The chemical problem at this site on the YraN family protein was its mixed surface. Aliphatic and aromatic side chains lay among acids, lysines and amides, spread over strands, helices and loops, so a binder had to cover the greasy parts without leaving buried polar groups unpaired. The binder was a nanobody, numbered here sequentially rather than by an antibody scheme.

Target sequence: MTSGHLQTGSASEDIALAHLEEHGLILVDKNVRFKAGEIDLICLDGKELVFVEVRFRKDERFGRAAETVTRAKQRKVIKAAALFLQSNRQWENHIMRFDVIGMNSHHEIEWIKGAFLATV

Starting nanobody: EVQLVESGGGTVQPGGSLRLSCEVSGTGFGIIRLGWDRQAPGKQRELVATITGKGYIRYADSVKGRFAISRDKDKNTVYLEMNNLKPEDTAVYYCDVVYIDLETSDVDRSWGQGTQVTVSS

A model of the two together, with the target as the first chain:
């Protein structure tokens, strides 16, 4: 039996982070919460500051995990990113990017870079 | 501008303990991540442990439960407490810093000169 991390949100985030780090990204912060929204992972990819939403799906019949991030959730993540930047002005000149990591019960990872844009 | 000074390496018997230190100095930067890499003879350098500015810690699987990374916020110093050392832990250990230049917003990464750890009977 593997550890007690049986497909929990925390376990999914740790697996996602390991994958991102294998591809050269550097963790800045994780589990950043504001009243208006939250961000699962914040990473650096070169000169880009990347806000990552981690999604776990057991059932893949109805599309990929990245496609399940609703407009409402996108707005919450975007709002949380804005609040993070207000408190962390050292990042104000970095290009922002919003990524989604989807994960299924077979531990297959789908990483969609630039999955959604900040408000237009 | 960022300067790294490692210390605390040495020779110990299997099962022994060592504590590594890395003092990070200089002005005009913010620390994003501190950590330790190691390189054994003839092997690729590997990341051993990291701690972020917010205190999030990660370890390589090979050292989990035996090594502990910590940071003294007042002195800008990162530590690696190594317990239950094994011959396979023999390597040069490098302090590893990711930082942001507060004037330019450029991000960079620096390593120290390294400190030797030898585990042998």
């Amino acid at each position: 039996m593997t550890s007690g991390h049986l497909q929990t949100g925390s376990a999914s985030e740790d697996i996602a982070l390991a994958h991102l780090e294998e591809h050269g990204l550097i963790l800045v912060d994780k589990n950043v919460r504001f009243k208006a929204g939250e961000i699962d992972l914040i990473c650096l990819d070169g000169k880009e500051l990347v806000f990552v939403e981690v999604r776990f799906r057991k059932d893949e019949r109805f599309g990929r995990a990245a496609e399940t991030v609703t407009r409402a959730k996108q707005r919450k993540v975007i709002k949380a990113a804005a609040l993070f930047l207000q408190s962390n002005r050292q990042w104000e000149n970095h290009i922002m990017r919003f990524d989604v990591i989807g994960m299924n019960s077979h531990h297959e990872i789908e990483w969609i870079k630039g999955a959604f844009l900040a408000t237009v | 501008e960022v300067q790294l000074v490692e210390s605390g390496g040495g020779t110990v018997q299997p099962g022994g303990s060592l504590r590594l230190s890395c003092e990070v100095s200089g002005t005009g930067f913010g620390i994003i991540r501190l950590g330790w890499d190691r390189q054994a003879p003839g092997k690729q350098r590997e990341l051993v442990a990291t701690i972020t500015g917010k205190g999030y810690i990660r370890y390589a699987d090979s050292v989990k439960g035996r090594f502990a990374i910590s940071r003294d916020k007042d002195k800008n110093t990162v530590y690696l407490e190594m317990n239950n050392l094994k011959p396979e832990d023999t390597a040069v250990y490098y302090c590893d810093v990711v930082y942001i230049d507060l004037e330019t917003s450029d991000v960079d990464r620096s390593w120290g000169q390294g400190t030797q750890v030898t585990v042998s009977s």

All structures and binding outcomes below came from a model, and none was measured. Each variant was made from and compared with the baseline, meaning the best design up to that point.

## Variant 1: Y56H, V107I

The starting nanobody could not be placed reliably on the target, so Y56 in CDR2 and V107 in CDR3 had no assignable contacts. Together, Y56H and V107I were predicted to be beneficial, and this became the baseline.

H56 lay against target strand residues L27, D29 and K30, hydrogen bonding to D29 and the K30 backbone, while I107 met target L44 and W91. Imidazole hydrogen bonds and extra hydrophobic bulk could both have helped, but their effects were not separated.

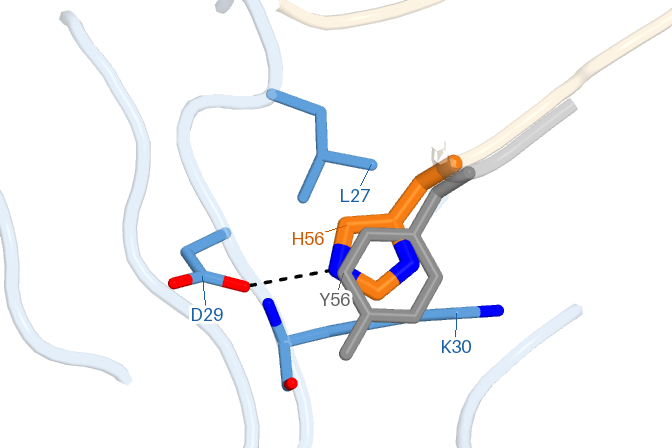
Y56H beside target L27, D29 and K30, with the old side chain gray, the new one orange and target residues blue. Only one of the repeated predictions is pictured each time, with dashes for its possible hydrogen bonds; the text follows the consensus of the predictions, so the two can differ.

## Variant 2: I32L, S105Q

I32L changed a CDR1 residue touching target L44 and W91, and S105Q a CDR3 residue whose backbone hydrogen bonded to target H94. The pair was computed to be strongly unfavorable. No dependable pose remained. Leucine's different branching may have fitted poorly, though the longer glutamine could equally have been responsible.

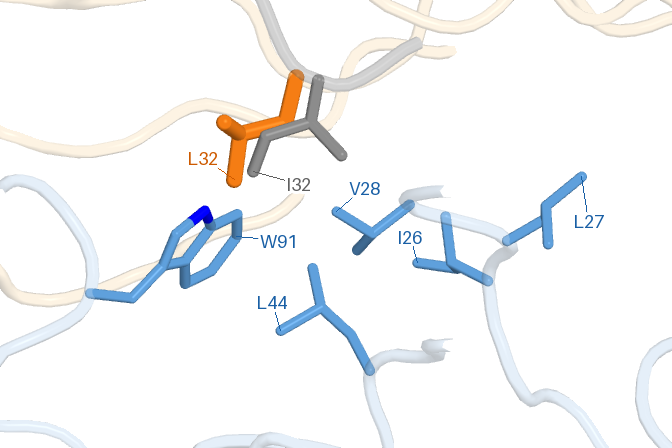
I32L with target I26, L27, V28, L44 and W91.

## Variant 3: K54H

K54 in CDR2 rested against target D29 and hydrogen bonded to N88. With K54H alone, the nanobody was far less likely to bind, by the model. Its placement became uncertain, perhaps because a short, mostly neutral ring lacked lysine's reach and charge beside the aspartate.

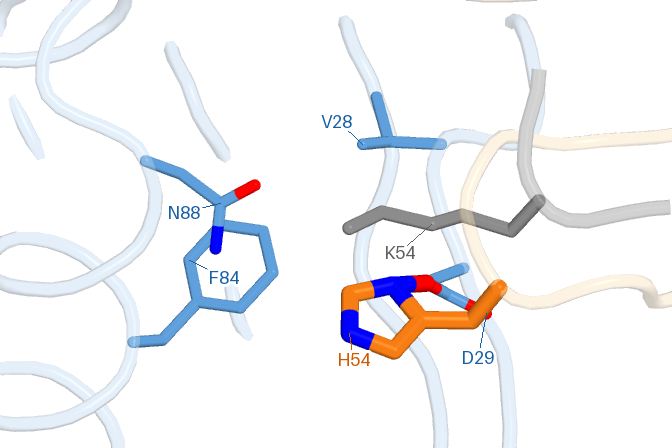
K54H with target V28, D29, F84 and N88.

## Variant 4: T52V, I100Q

T52V removed a hydroxyl from a CDR2 residue touching target L27, while I100Q put an amide where CDR3 met target Q90 and W91. The variant ranked far worse and gave no trustworthy complex. Losing hydrophobic contact with the tryptophan was a plausible cause, as was losing the threonine hydroxyl.

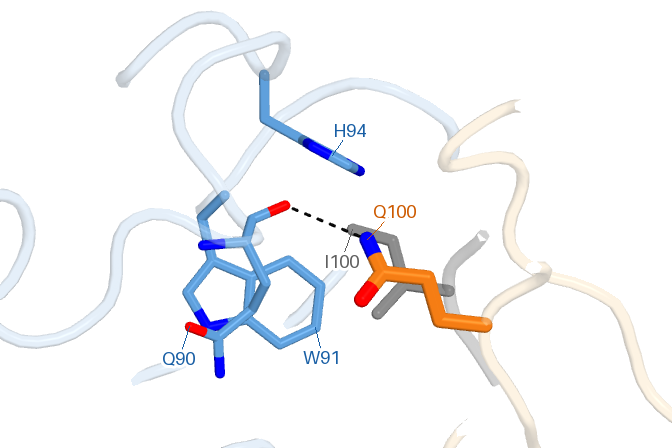
I100Q with target Q90, W91 and H94.

## Variant 5: R58K

R58 in CDR2 reached a target helix, leaning on L17 and forming a salt bridge with E21. R58K was predicted to be strongly deleterious, and the model no longer settled on a pose. Since the charge was retained, arginine's reach or broad guanidinium group probably mattered in this background.

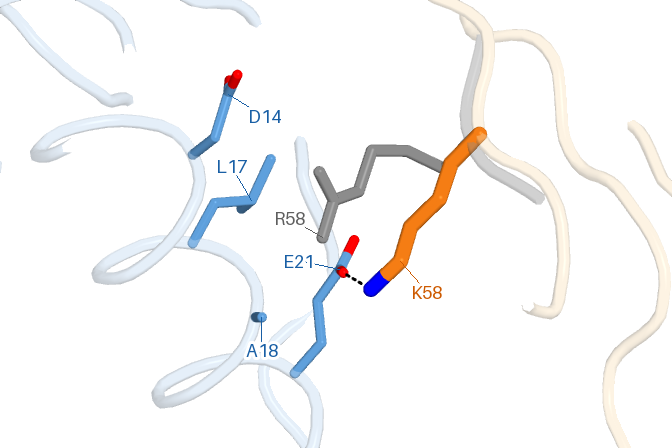
R58K with target D14, L17, A18 and E21.

## Variant 6: G30S

G30S added a small side chain to CDR1, where glycine had made no consistent target contact. The modelled interface improved greatly, and the mutation joined Y56H and V107I in the baseline.

S30 now touched target Q90, and binder I100 gained contact with target H94. Serine is less flexible than glycine, so it may have steadied the loop as well as adding contact surface.

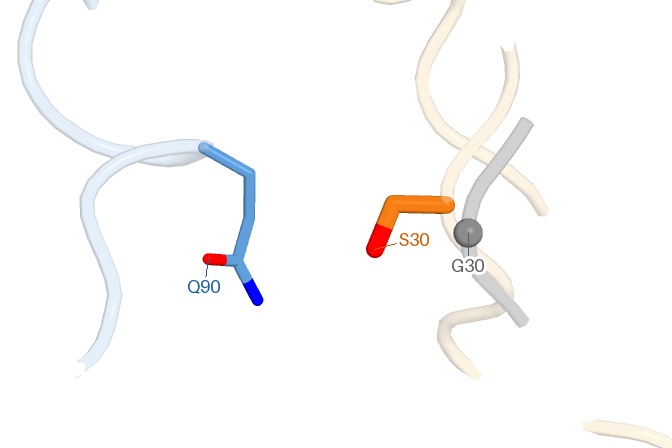
G30S with target Q90.

## Variant 7: K54H, R58K

K54H and R58K altered both the lysine beside target D29 and N88 and the arginine beside target L17 and E21. The combination ranked far worse.

H54 hydrogen bonded to D29 but not N88, and K58 touched E21 without a salt bridge. Binder H56 gained L17 but lost D29, and S30 lost target Q90. This suggested a shifted pose that sacrificed established interactions.

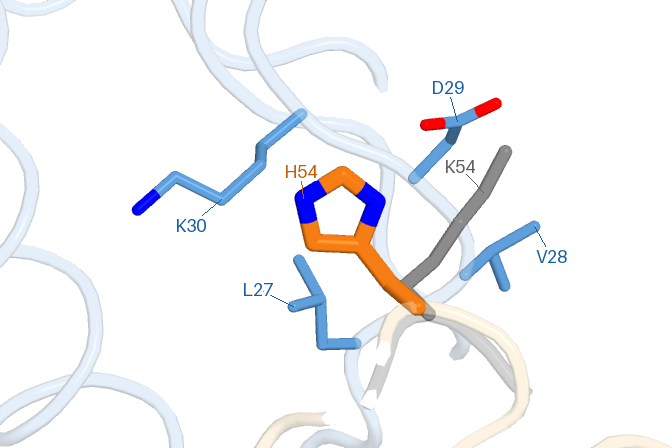
K54H with target L27, V28, D29 and K30, with the old binder laid onto the new pose.

## Variant 8: T52K, H56Y

T52K placed a charge at a position touching target L27, and H56Y restored tyrosine where histidine had contacted L27, K30 and its hydrogen bond partner D29. The result was computed to be highly unfavorable, with no reliable binding geometry. Lysine may have been costly beside leucine, or tyrosine too long to reproduce the aspartate bond.

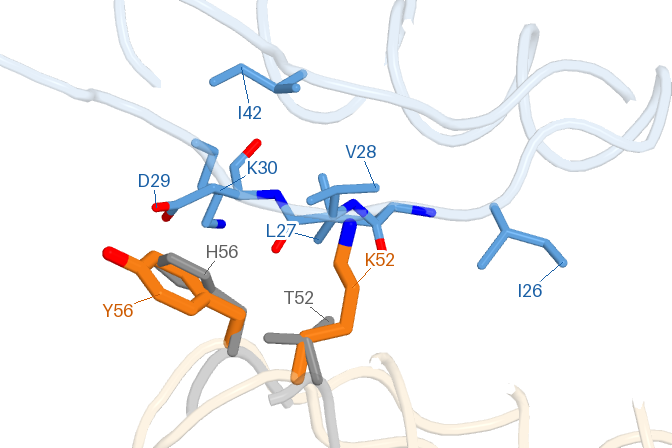
H56Y and T52K near target L27, D29 and K30, with the variant laid onto the earlier design's pose.

## Variant 9: I32V, K54H, R58K

I32V trimmed the residue against target W91, alongside K54H at the contact with target D29 and N88 and R58K at the contact with L17 and E21. By the model, this variant was less likely to bind.

V32 kept W91, and K58 formed the E21 salt bridge. H54 nestled against target V28, D29 and F84, hydrogen bonding to D29 and N88. These contacts did not readily explain the decline, although L17 was lost. The penalty was smaller than in variant 7, suggesting that valine helped accommodate the other mutations.

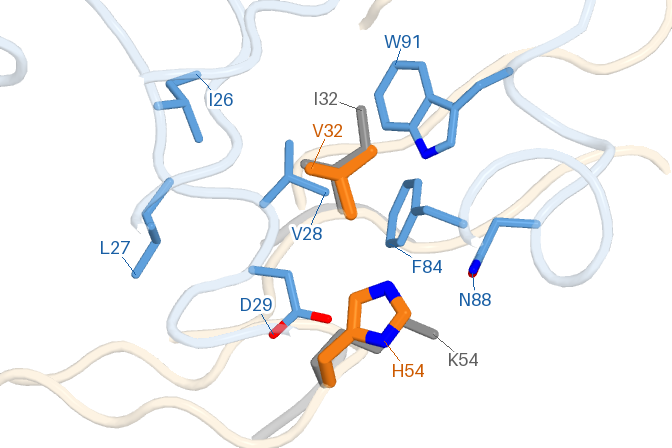
K54H and I32V with target V28, D29, F84, N88 and W91.

## Variant 10: I32V, R58S, S105N

I32V, R58S and S105N changed residues contacting target W91, the L17 and E21 pair, and H94, respectively. The modelled interface deteriorated sharply.

V32 retained W91, N105 kept the backbone bond to H94, and binder D106 gained a salt bridge with target K47. S58, however, only grazed E21. Losing arginine's hold on the helix was the likeliest explanation, though it was not isolated.

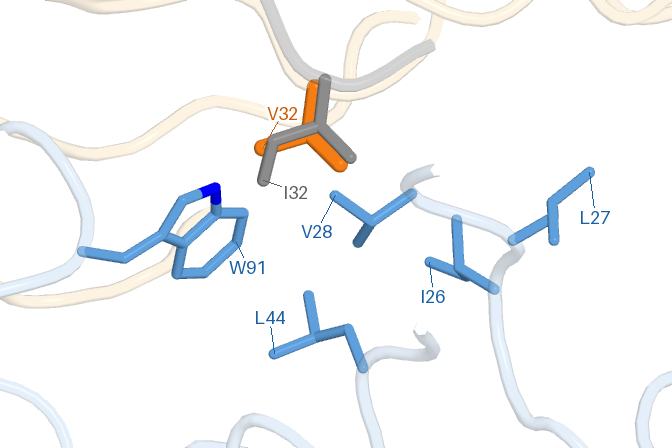
I32V with target I26, L27, V28, L44 and W91.

## Variant 11: S30N

S30N enlarged the CDR1 residue that sat against target Q90. This single mutation was predicted to be strongly deleterious. Asparagine scarcely reached Q90 despite its greater size, which suggested that serine's compact fit mattered more than polarity alone.

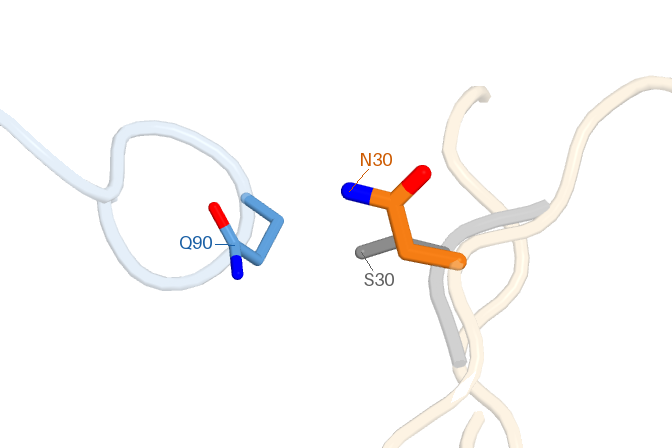
S30N with target Q90.

## Variant 12: K54H

K54H again replaced the lysine contacting target D29 and N88, this time with S30 present in the binder. It ranked far worse, and the complex could not be modelled with confidence. Serine at position 30 was evidently not enough to make histidine acceptable.

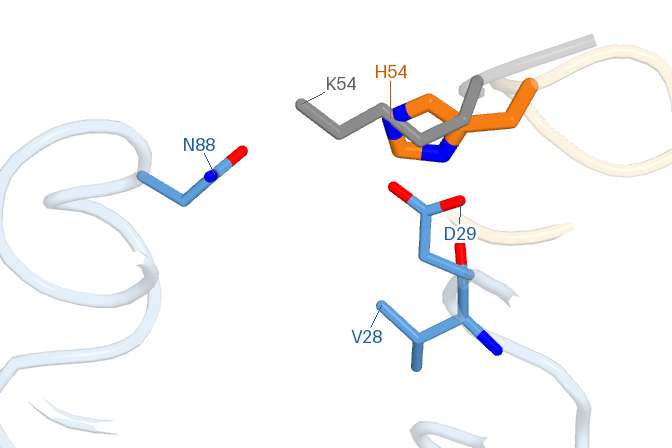
K54H with target V28, D29 and N88.

## Variant 13: I32V, R58K

I32V shortened the side chain on target W91, and R58K replaced the arginine on target L17 and E21. The pair was predicted to be roughly neutral, so the baseline stayed.

V32 still touched W91, K58 kept the E21 salt bridge without L17, and binder D106 paired with target K47. Lysine was thus tolerated here, unlike in variant 5, possibly because S30, V32 or both supported the pose.

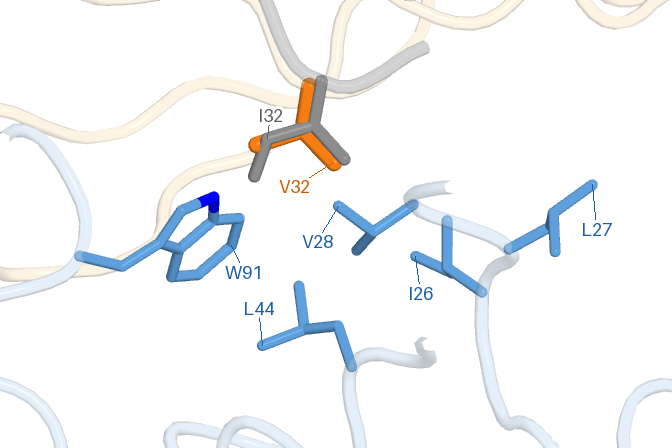
I32V with target I26, L27, V28, L44 and W91.

## Variant 14: S30P, L102Y, S105T

S30P changed the serine against target Q90, L102Y a CDR3 leucine that only brushed Q90, and S105T the residue whose backbone bonded to target H94. Binding became far less likely, by the model, and no credible pose emerged. Proline could have distorted CDR1, but either bulkier CDR3 residue might also have interfered.

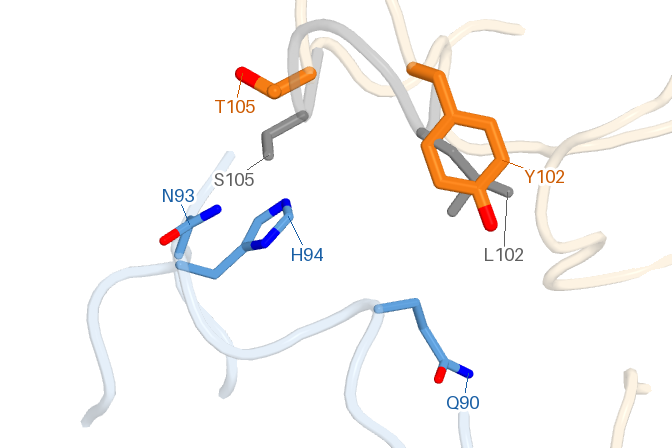
S105T and L102Y with target Q90, N93 and H94.

## Variant 15: S30N, I32V, T52F

S30N, I32V and T52F altered the contacts with target Q90, W91 and L27, respectively. The combination was computed to be very unfavorable and left the pose unresolved. S30N had already ranked poorly alone, so any crowding by phenylalanine remained a guess.

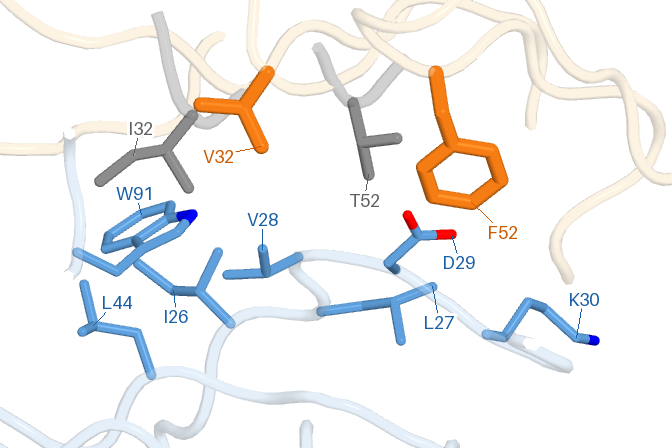
I32V and T52F with target I26, L27, V28, L44 and W91.

## Variant 16: I32V, K54H, E103T

I32V changed the contact with target W91, K54H the contact with target D29 and N88, and E103T a CDR3 residue with no persistent target partner. The variant ranked better, and all three mutations were carried forward.

V32 kept W91, while H54 lay against target V28, D29 and F84 and hydrogen bonded to D29 and N88. Binder D106 gained the salt bridge to target K47. H54 made this fuller set of contacts only when V32 was present, so the smaller residue may have let it seat properly. T103 had no steady partner either, so contacts did not explain any contribution from it, although removing a negative charge might have helped.

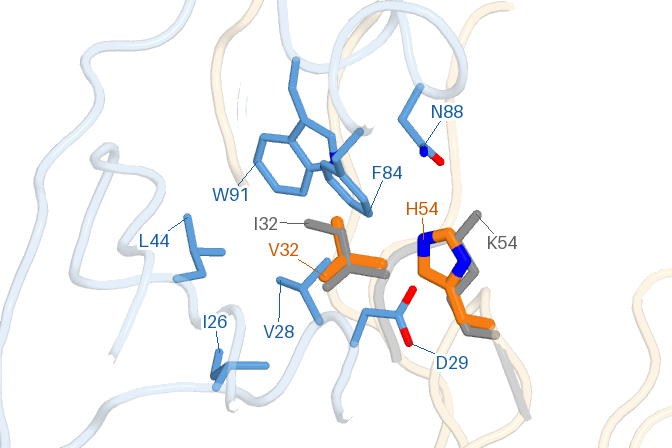
K54H and I32V with target V28, D29, F84, N88 and W91.

## The resulting design

Variant 16 was the best overall. It carried G30S, I32V, K54H, Y56H, E103T and V107I, ranked far better than the start and had a confidently predicted interface.

Final nanobody: EVQLVESGGGTVQPGGSLRLSCEVSGTGFSIVRLGWDRQAPGKQRELVATITGHGHIRYADSVKGRFAISRDKDKNTVYLEMNNLKPEDTAVYYCDVVYIDLTTSDIDRSWGQGTQVTVSS

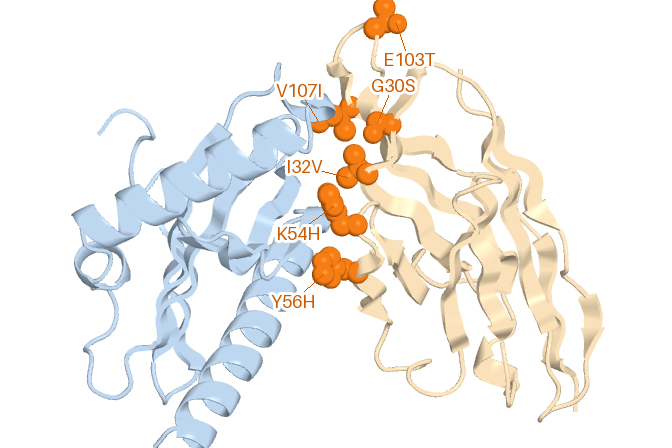
The whole final complex, with the target pale blue, the binder pale orange and side chains that differ from the start as orange spheres.

The predictions favored aliphatic side chains over the target's hydrophobic and aromatic groups. Binder V32 covered W91, V98 joined R33 on I26, I100 met Q90, W91 and H94, and I107 met L44, K47 and H94. Around the target's D29 they favored compact hydrogen bonding rings at binder positions 54 and 56, with T52 on nearby L27. Complementary charges linked binder R58 to E21 and binder D106 to K47, while the S105 backbone bonded to target H94. The clearest single gain came from a small serine at position 30, facing target Q90.

The predictions argued against asparagine at binder position 30 and against H54 without its accompanying mutations, since it came out ahead only with both V32 and T103. Position 58 appeared to need a long cation, with arginine safer than lysine. Every variant that replaced T52, I100 or S105 ranked far worse, but each carried other mutations too, so keeping those residues was the cautious choice rather than a demonstrated requirement.